Student: The target is a MOSC domain-containing protein from Archaea, possibly just one domain of it: MMEHIVGVVEGIFSGPMEGLPAGFSLPKQSVNFAKLTKIGIPGDSNLYRFKKKKGDPDMAILLLTTAELDELNALGFSLQPGDLGENILLKDIDFNHLKPDMILNVGSEVILQVSRICEPCRTLSQLPAIGKKNIKELLRRSRGLRGWYARVLQEGNIETGVNVSLLEA

The starting design is this 68-residue minibinder: SAERRRIHSDIRYLEGLIRRQQRAIANTRAAGDGKDDRKDIRALQKAIAKLQRQVKALRKEDRRVAAQ

How does it sit on the target?

Tutor: All structures and binding effects here are model predictions, so experiments might show otherwise. On the binder's first helix, Tyr13, Leu17 and Ala24 rest against the target, while Arg20 and Asn27 form hydrogen bonds. On the second, Lys39 and Asp40 form salt bridges, and Leu44 and Leu51 meet target Leu153 and Leu167, respectively.

Student: Binder Arg20 lies against target Asn105 and Ser108 and hydrogen-bonds to the backbone of Gly107 and Val110. How does p.Arg20Leu compare with the start in affinity?

Tutor: It is predicted to fall far short, with no reliable placement on the target. Leucine's side chain cannot donate those hydrogen bonds, which probably matters.

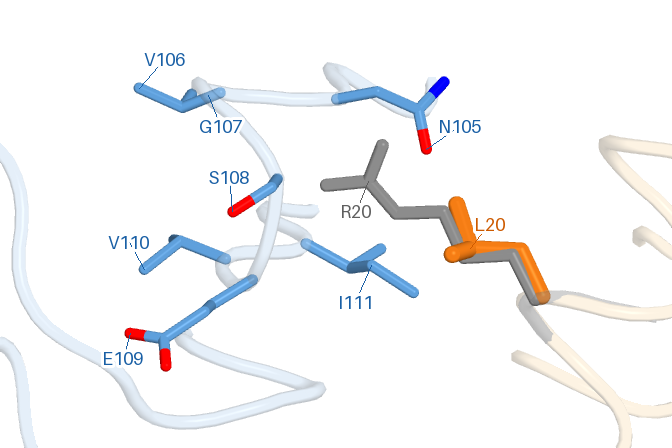
The p.Arg20Leu edit is overlaid on the earlier pose, with the old side chain gray, the new one orange, and target residues including Gly107 and Val110 blue. Throughout, dashed lines are the polar contacts of just the one model drawn; the description keeps to bonds found in a majority of the models.

Student: Binder Lys39 forms a salt bridge with target Asp58 and lies against the similarly charged Arg151. Is p.Lys39Glu harmful or helpful?

Tutor: Very harmful, the predictions suggest, and no clear binding arrangement emerges. Glutamate might suit Arg151, but it likely repels Asp58.

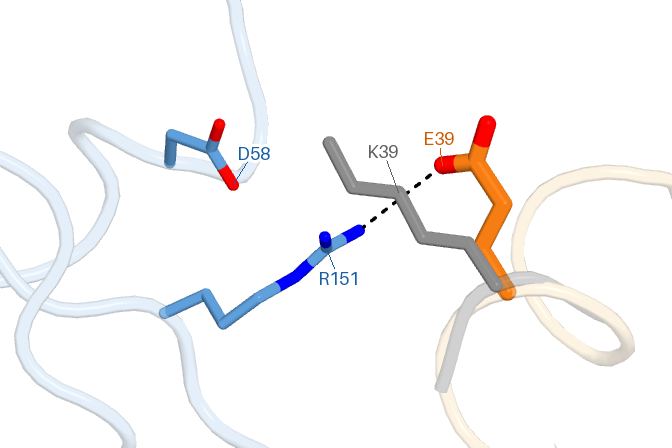
The p.Lys39Glu edit appears with target Asp58 and Arg151.

Student: Binder Ala24 sits against target Gln154. Does p.Ala24Pro make the binder less sticky?

Tutor: Yes, far less sticky in the model, with its position uncertain. Proline lacks the backbone hydrogen a helix needs and may distort this one.

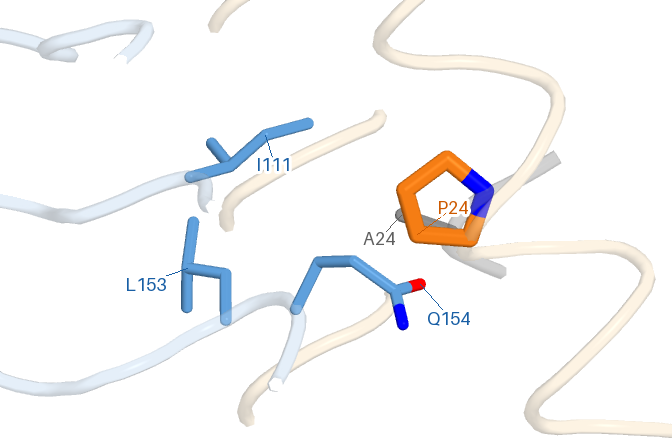
The p.Ala24Pro edit appears with target Ile111, Leu153 and Gln154.

Student: How does p.Lys39Tyr, replacing the partner of target Asp58, compare with the best design so far?

Tutor: Its predicted binding falls far short, and it finds no dependable pose. Neutral tyrosine cannot keep the salt bridge, a likely cause.

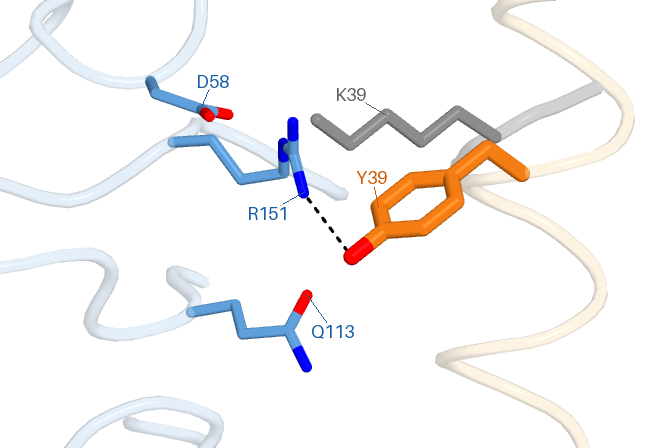
The p.Lys39Tyr edit appears with target Asp58, Gln113 and Arg151.

Student: Is p.Arg20Glu, at the contact with the target's Gly107 and Val110 backbone, harmful or helpful?

Tutor: Very harmful, by prediction, leaving the placement unresolved. Backbone carbonyls need hydrogen-bond donors, so a carboxylate is probably a poor partner.

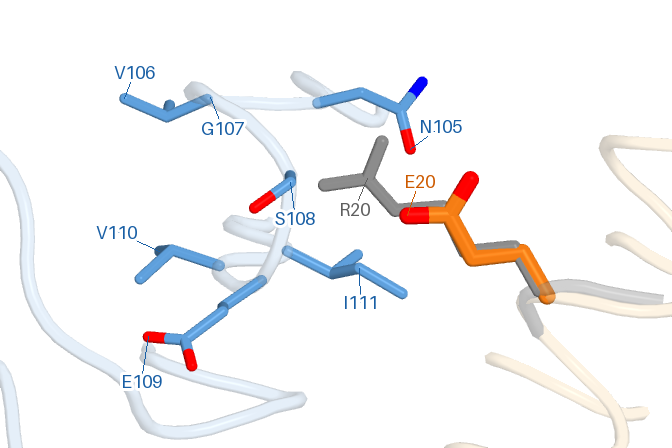
The p.Arg20Glu edit is overlaid on the earlier pose near target Gly107 and Val110.

Student: Binder Leu17 contacts target Asn105 and Leu167, binder Ala43 grazes target Gln113 and Leu153, and binder Lys50 grazes target Ala169. Do p.Leu17Gly, p.Ala43Asp and p.Lys50Tyr together reduce stickiness?

Tutor: Yes, modelled binding drops sharply, without a trustworthy pose. Glycine could remove packing and loosen the helix, but the edits' effects cannot be separated.

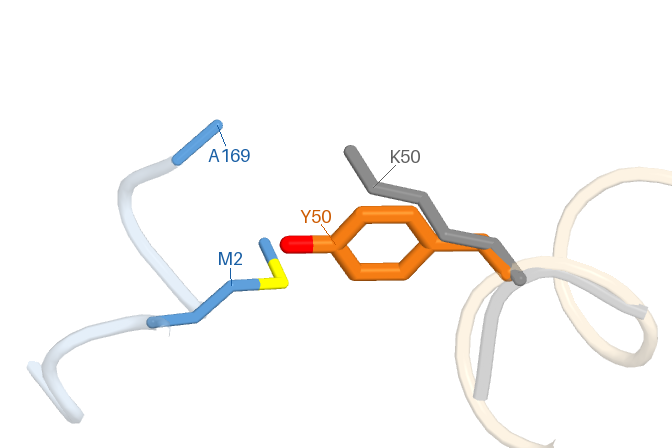
The p.Lys50Tyr edit is overlaid on the earlier pose near target Met2 and Ala169.

Student: How does p.Ala24Leu, enlarging the residue against target Gln154, compare with the best design so far?

Tutor: It falls far short in predicted affinity, and its placement is unclear. There may be room here only for a small side chain.

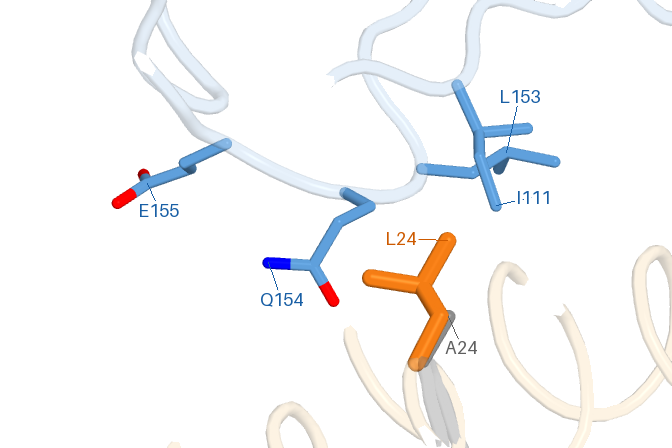
The p.Ala24Leu edit is overlaid on the earlier pose near target Leu153 and Gln154.

Student: Is p.Lys39Phe, beside target Asp58 and Arg151, harmful or helpful?

Tutor: Very harmful in the model, again without a settled pose. Glutamate, tyrosine and phenylalanine all remove the positive charge, suggesting that the pairing with Asp58 matters.

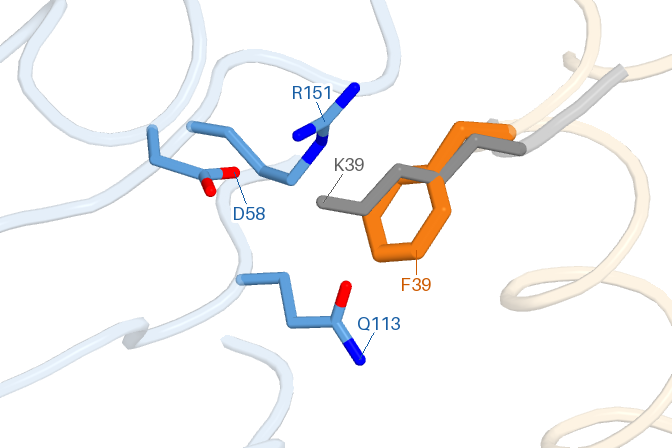
The p.Lys39Phe edit is overlaid on the earlier pose near target Asp58 and Arg151.

Student: Binder Asp10 only brushes target Met1. Does p.Asp10Ile make the binder less sticky?

Tutor: No, it is predicted to be about equally sticky. Isoleucine makes no lasting target contact, so the position seems peripheral. The start remains the best design so far.

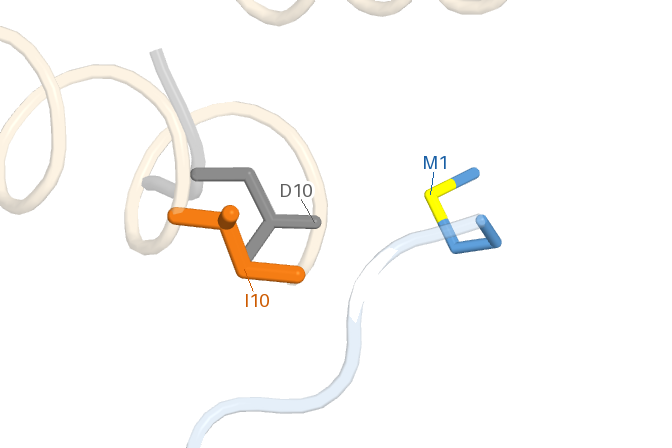
The p.Asp10Ile edit appears with target Met1.

Student: How does p.Leu17Tyr compare, replacing the leucine against target Asn105 and Leu167?

Tutor: Its computed binding falls far short, with no reliable arrangement. The ring may be too bulky for this spot.

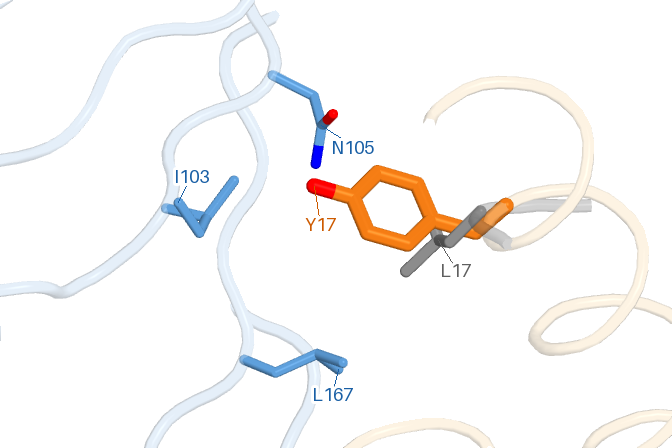
The p.Leu17Tyr edit is overlaid on the earlier pose near target Asn105 and Leu167.

Student: Is p.Arg20Lys, where arginine bonds to the target's Gly107 and Val110 backbone, harmful or helpful?

Tutor: Helpful, according to the predictions, and it is carried forward. Lysine keeps both hydrogen bonds and lies against target Glu109 and Ile111 instead of Asn105 and Ser108. Binder Lys50 also settles against target Ala169. Unlike leucine or glutamate, lysine is a positive donor, and its smaller tip may fit better than arginine's.

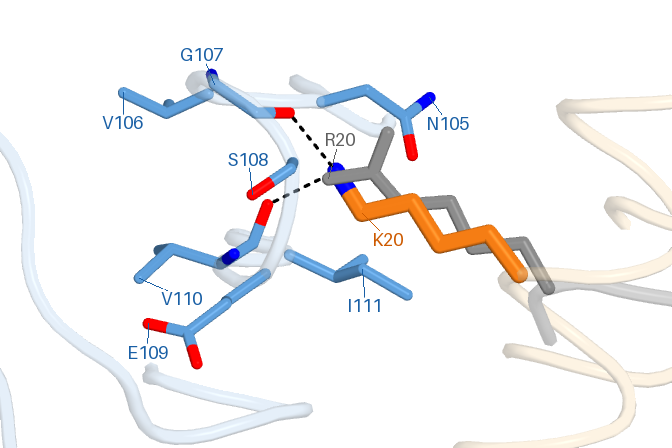
The p.Arg20Lys edit appears with target Gly107, Glu109, Val110 and Ile111.

Student: Binder Leu14 now brushes target His4, while binder Leu17 and Leu51 meet target Asn105 and Leu167, respectively. Do p.Leu14Asn, p.Leu17His and p.Leu51Phe together reduce stickiness?

Tutor: Yes, greatly, in the model. Each keeps its neighbor and His17 adds a hydrogen bond to Asn105, but binder Lys50 loses its packing against target Ala169. These contacts hardly explain so large a drop.

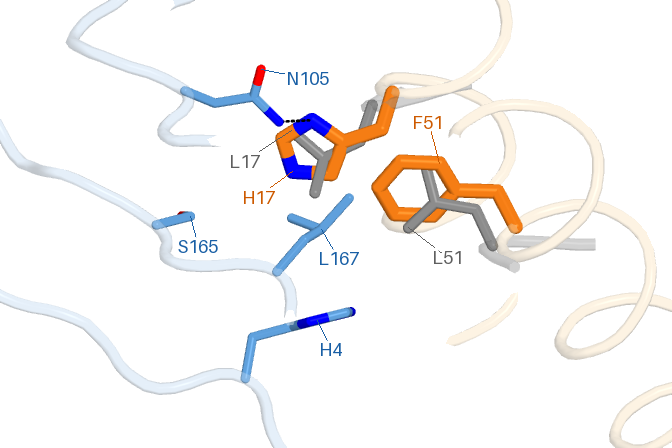
The p.Leu17His and p.Leu51Phe edits appear with target Asn105 and Leu167.

Student: Binder Gln21 hydrogen-bonds to target Asn105. How does p.Gln21Tyr compare with the best design so far?

Tutor: It is predicted to outperform that design and is kept. Tyrosine retains the bond and adds packing against target Asn105 and Ile111, probably covering these strands better. Binder Leu17 shifts from Asn105 to target Leu167, and binder Thr28 gains a hydrogen bond to target Lys38.

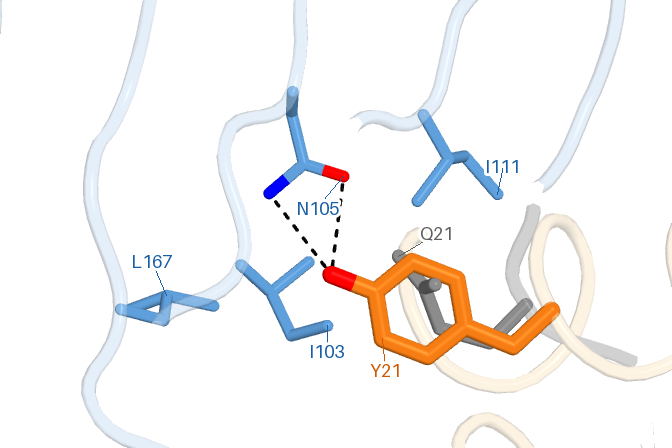
The p.Gln21Tyr edit appears with target Asn105 and Ile111.

Student: Binder Tyr13 now hydrogen-bonds to target Ser165. Is p.Tyr13Phe harmful or helpful?

Tutor: Neither, by prediction, so tyrosine stays. Phenylalanine loses the bond but rests against target His4, suggesting that the hydroxyl is dispensable.

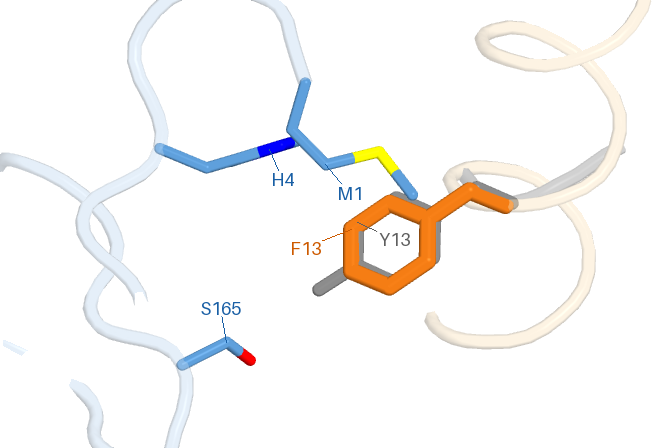
The p.Tyr13Phe edit appears with target His4 and Ser165.

Student: Binder Asp10 now contacts target Met2, binder Thr28 bonds to target Lys38, and binder Ala43 skims target Gln113 and Leu153. Do p.Asp10Thr, p.Thr28Glu and p.Ala43Leu together reduce stickiness?

Tutor: Yes, predicted binding is much weaker. Glu28 forms a salt bridge with Lys38 and Leu43 meets target Ile103 and Gln113, but Thr10 has no stable contact. Binder Leu14 and Leu17 lose packing, and binder Lys39 loses its bridge to target Asp58. Those losses may outweigh the gains, though no single edit can be blamed.

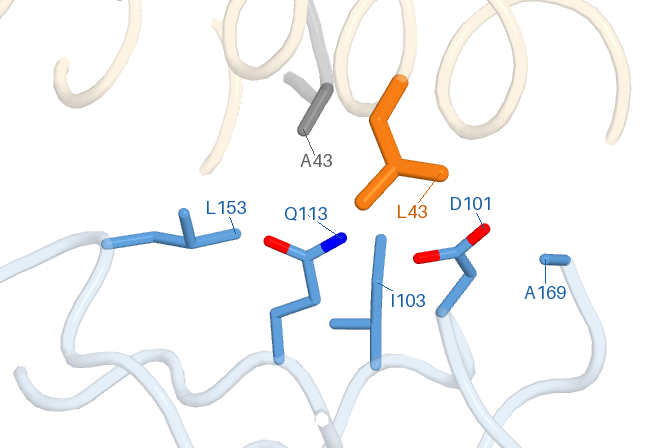
The p.Ala43Leu edit appears with target Ile103 and Gln113.

Student: How does p.Lys39Arg, at the contact with target Asp58 and Arg151, compare with the best design so far?

Tutor: It matches closely in predicted affinity and is not adopted. Arginine keeps both contacts, consistent with a need for positive charge. However, binder Thr28 loses its bond to target Lys38, and binder Asp40 its bridge to Arg151.

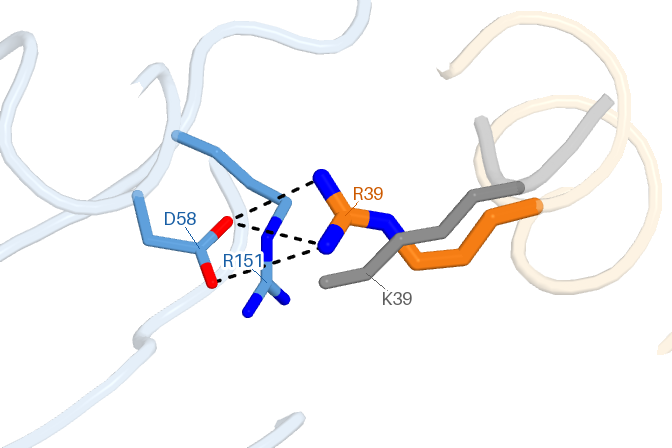
The p.Lys39Arg edit appears with target Asp58 and Arg151.

Student: Gly34, in the binder's loop, has no persistent target contact. Binder Asp36 lies against target Arg151 in a salt bridge, and binder Lys39 pairs with target Asp58. Are p.Gly34Ser, p.Asp36Asn and p.Lys39Arg together harmful or helpful?

Tutor: Helpful, the model indicates, and all three are kept. Ser34 makes no steady contact, Asn36 only grazes target Pro57 and Arg151, and Arg39 retains the Asp58 bridge. Arginine alone changes little, so the other edits or the combination presumably matter, but the contacts do not explain the gain.

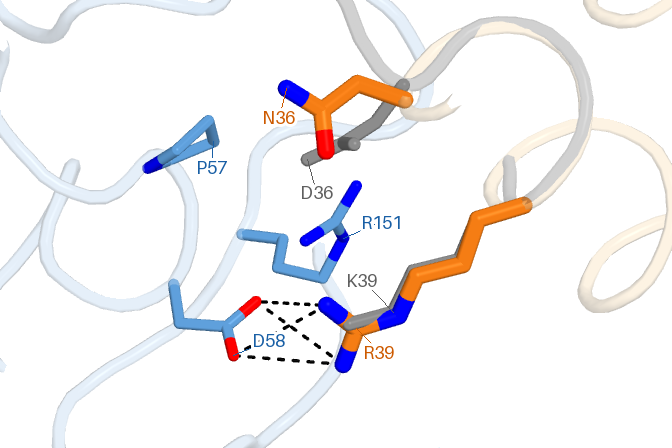
The p.Lys39Arg and p.Asp36Asn edits appear with target Pro57, Asp58 and Arg151.

Student: Binder Leu17 now brushes target Asn105, binder Lys20 bonds to the target's Gly107 and Val110 backbone, and binder Ala24 meets target Gln154. Do p.Leu17Val, p.Lys20Glu and p.Ala24Glu together reduce stickiness?

Tutor: Yes, expected binding is far weaker, with no dependable placement. Glutamate at position 20 is a plausible cause, given its earlier effect alone, though the others may contribute.

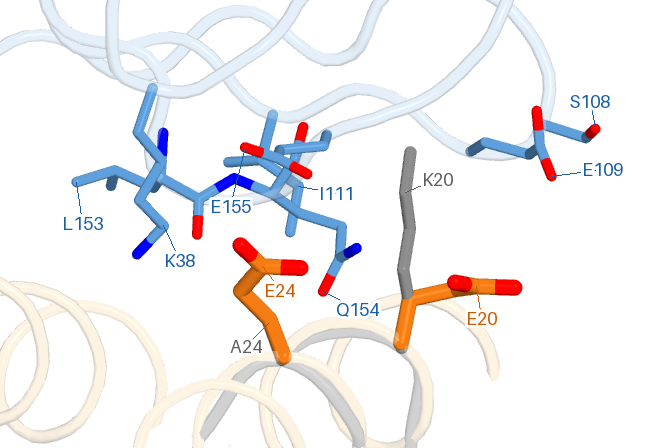
The p.Lys20Glu and p.Ala24Glu edits are overlaid on the earlier pose near target Glu109, Ile111 and Gln154.

Student: Which design is best overall?

Tutor: The one carrying p.Arg20Lys, p.Gln21Tyr, p.Gly34Ser, p.Asp36Asn and p.Lys39Arg. Its interface is confidently modelled, and it is predicted to bind far better than the start: SAERRRIHSDIRYLEGLIRKYQRAIANTRAAGDSKNDRRDIRALQKAIAKLQRQVKALRKEDRRVAAQ

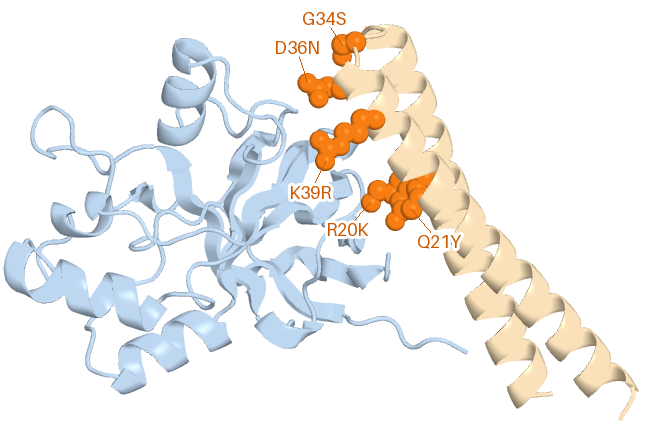
The final complex shows the target in pale blue, the binder in pale orange, and side chains that differ from the start as orange spheres.

Student: What does this target want from a binder?

Tutor: On the first helix, the predictions favor a positive donor at position 20, preferably lysine, for the target's Gly107 and Val110 backbone. They also favor tyrosine at 21 against target Asn105 and Ile111, and a small alanine at 24 against target Gln154.

On the second helix, they favor lysine or arginine at 39 for target Asp58. Binder Asp40 bridges target Lys38 and Arg151, while binder Leu44 and Leu51 cover hydrophobic strand residues, though none of these three is tested alone.

They argue against removing the positive charge at 20 or 39, placing proline or leucine at 24, and replacing Leu17 with a bulky tyrosine.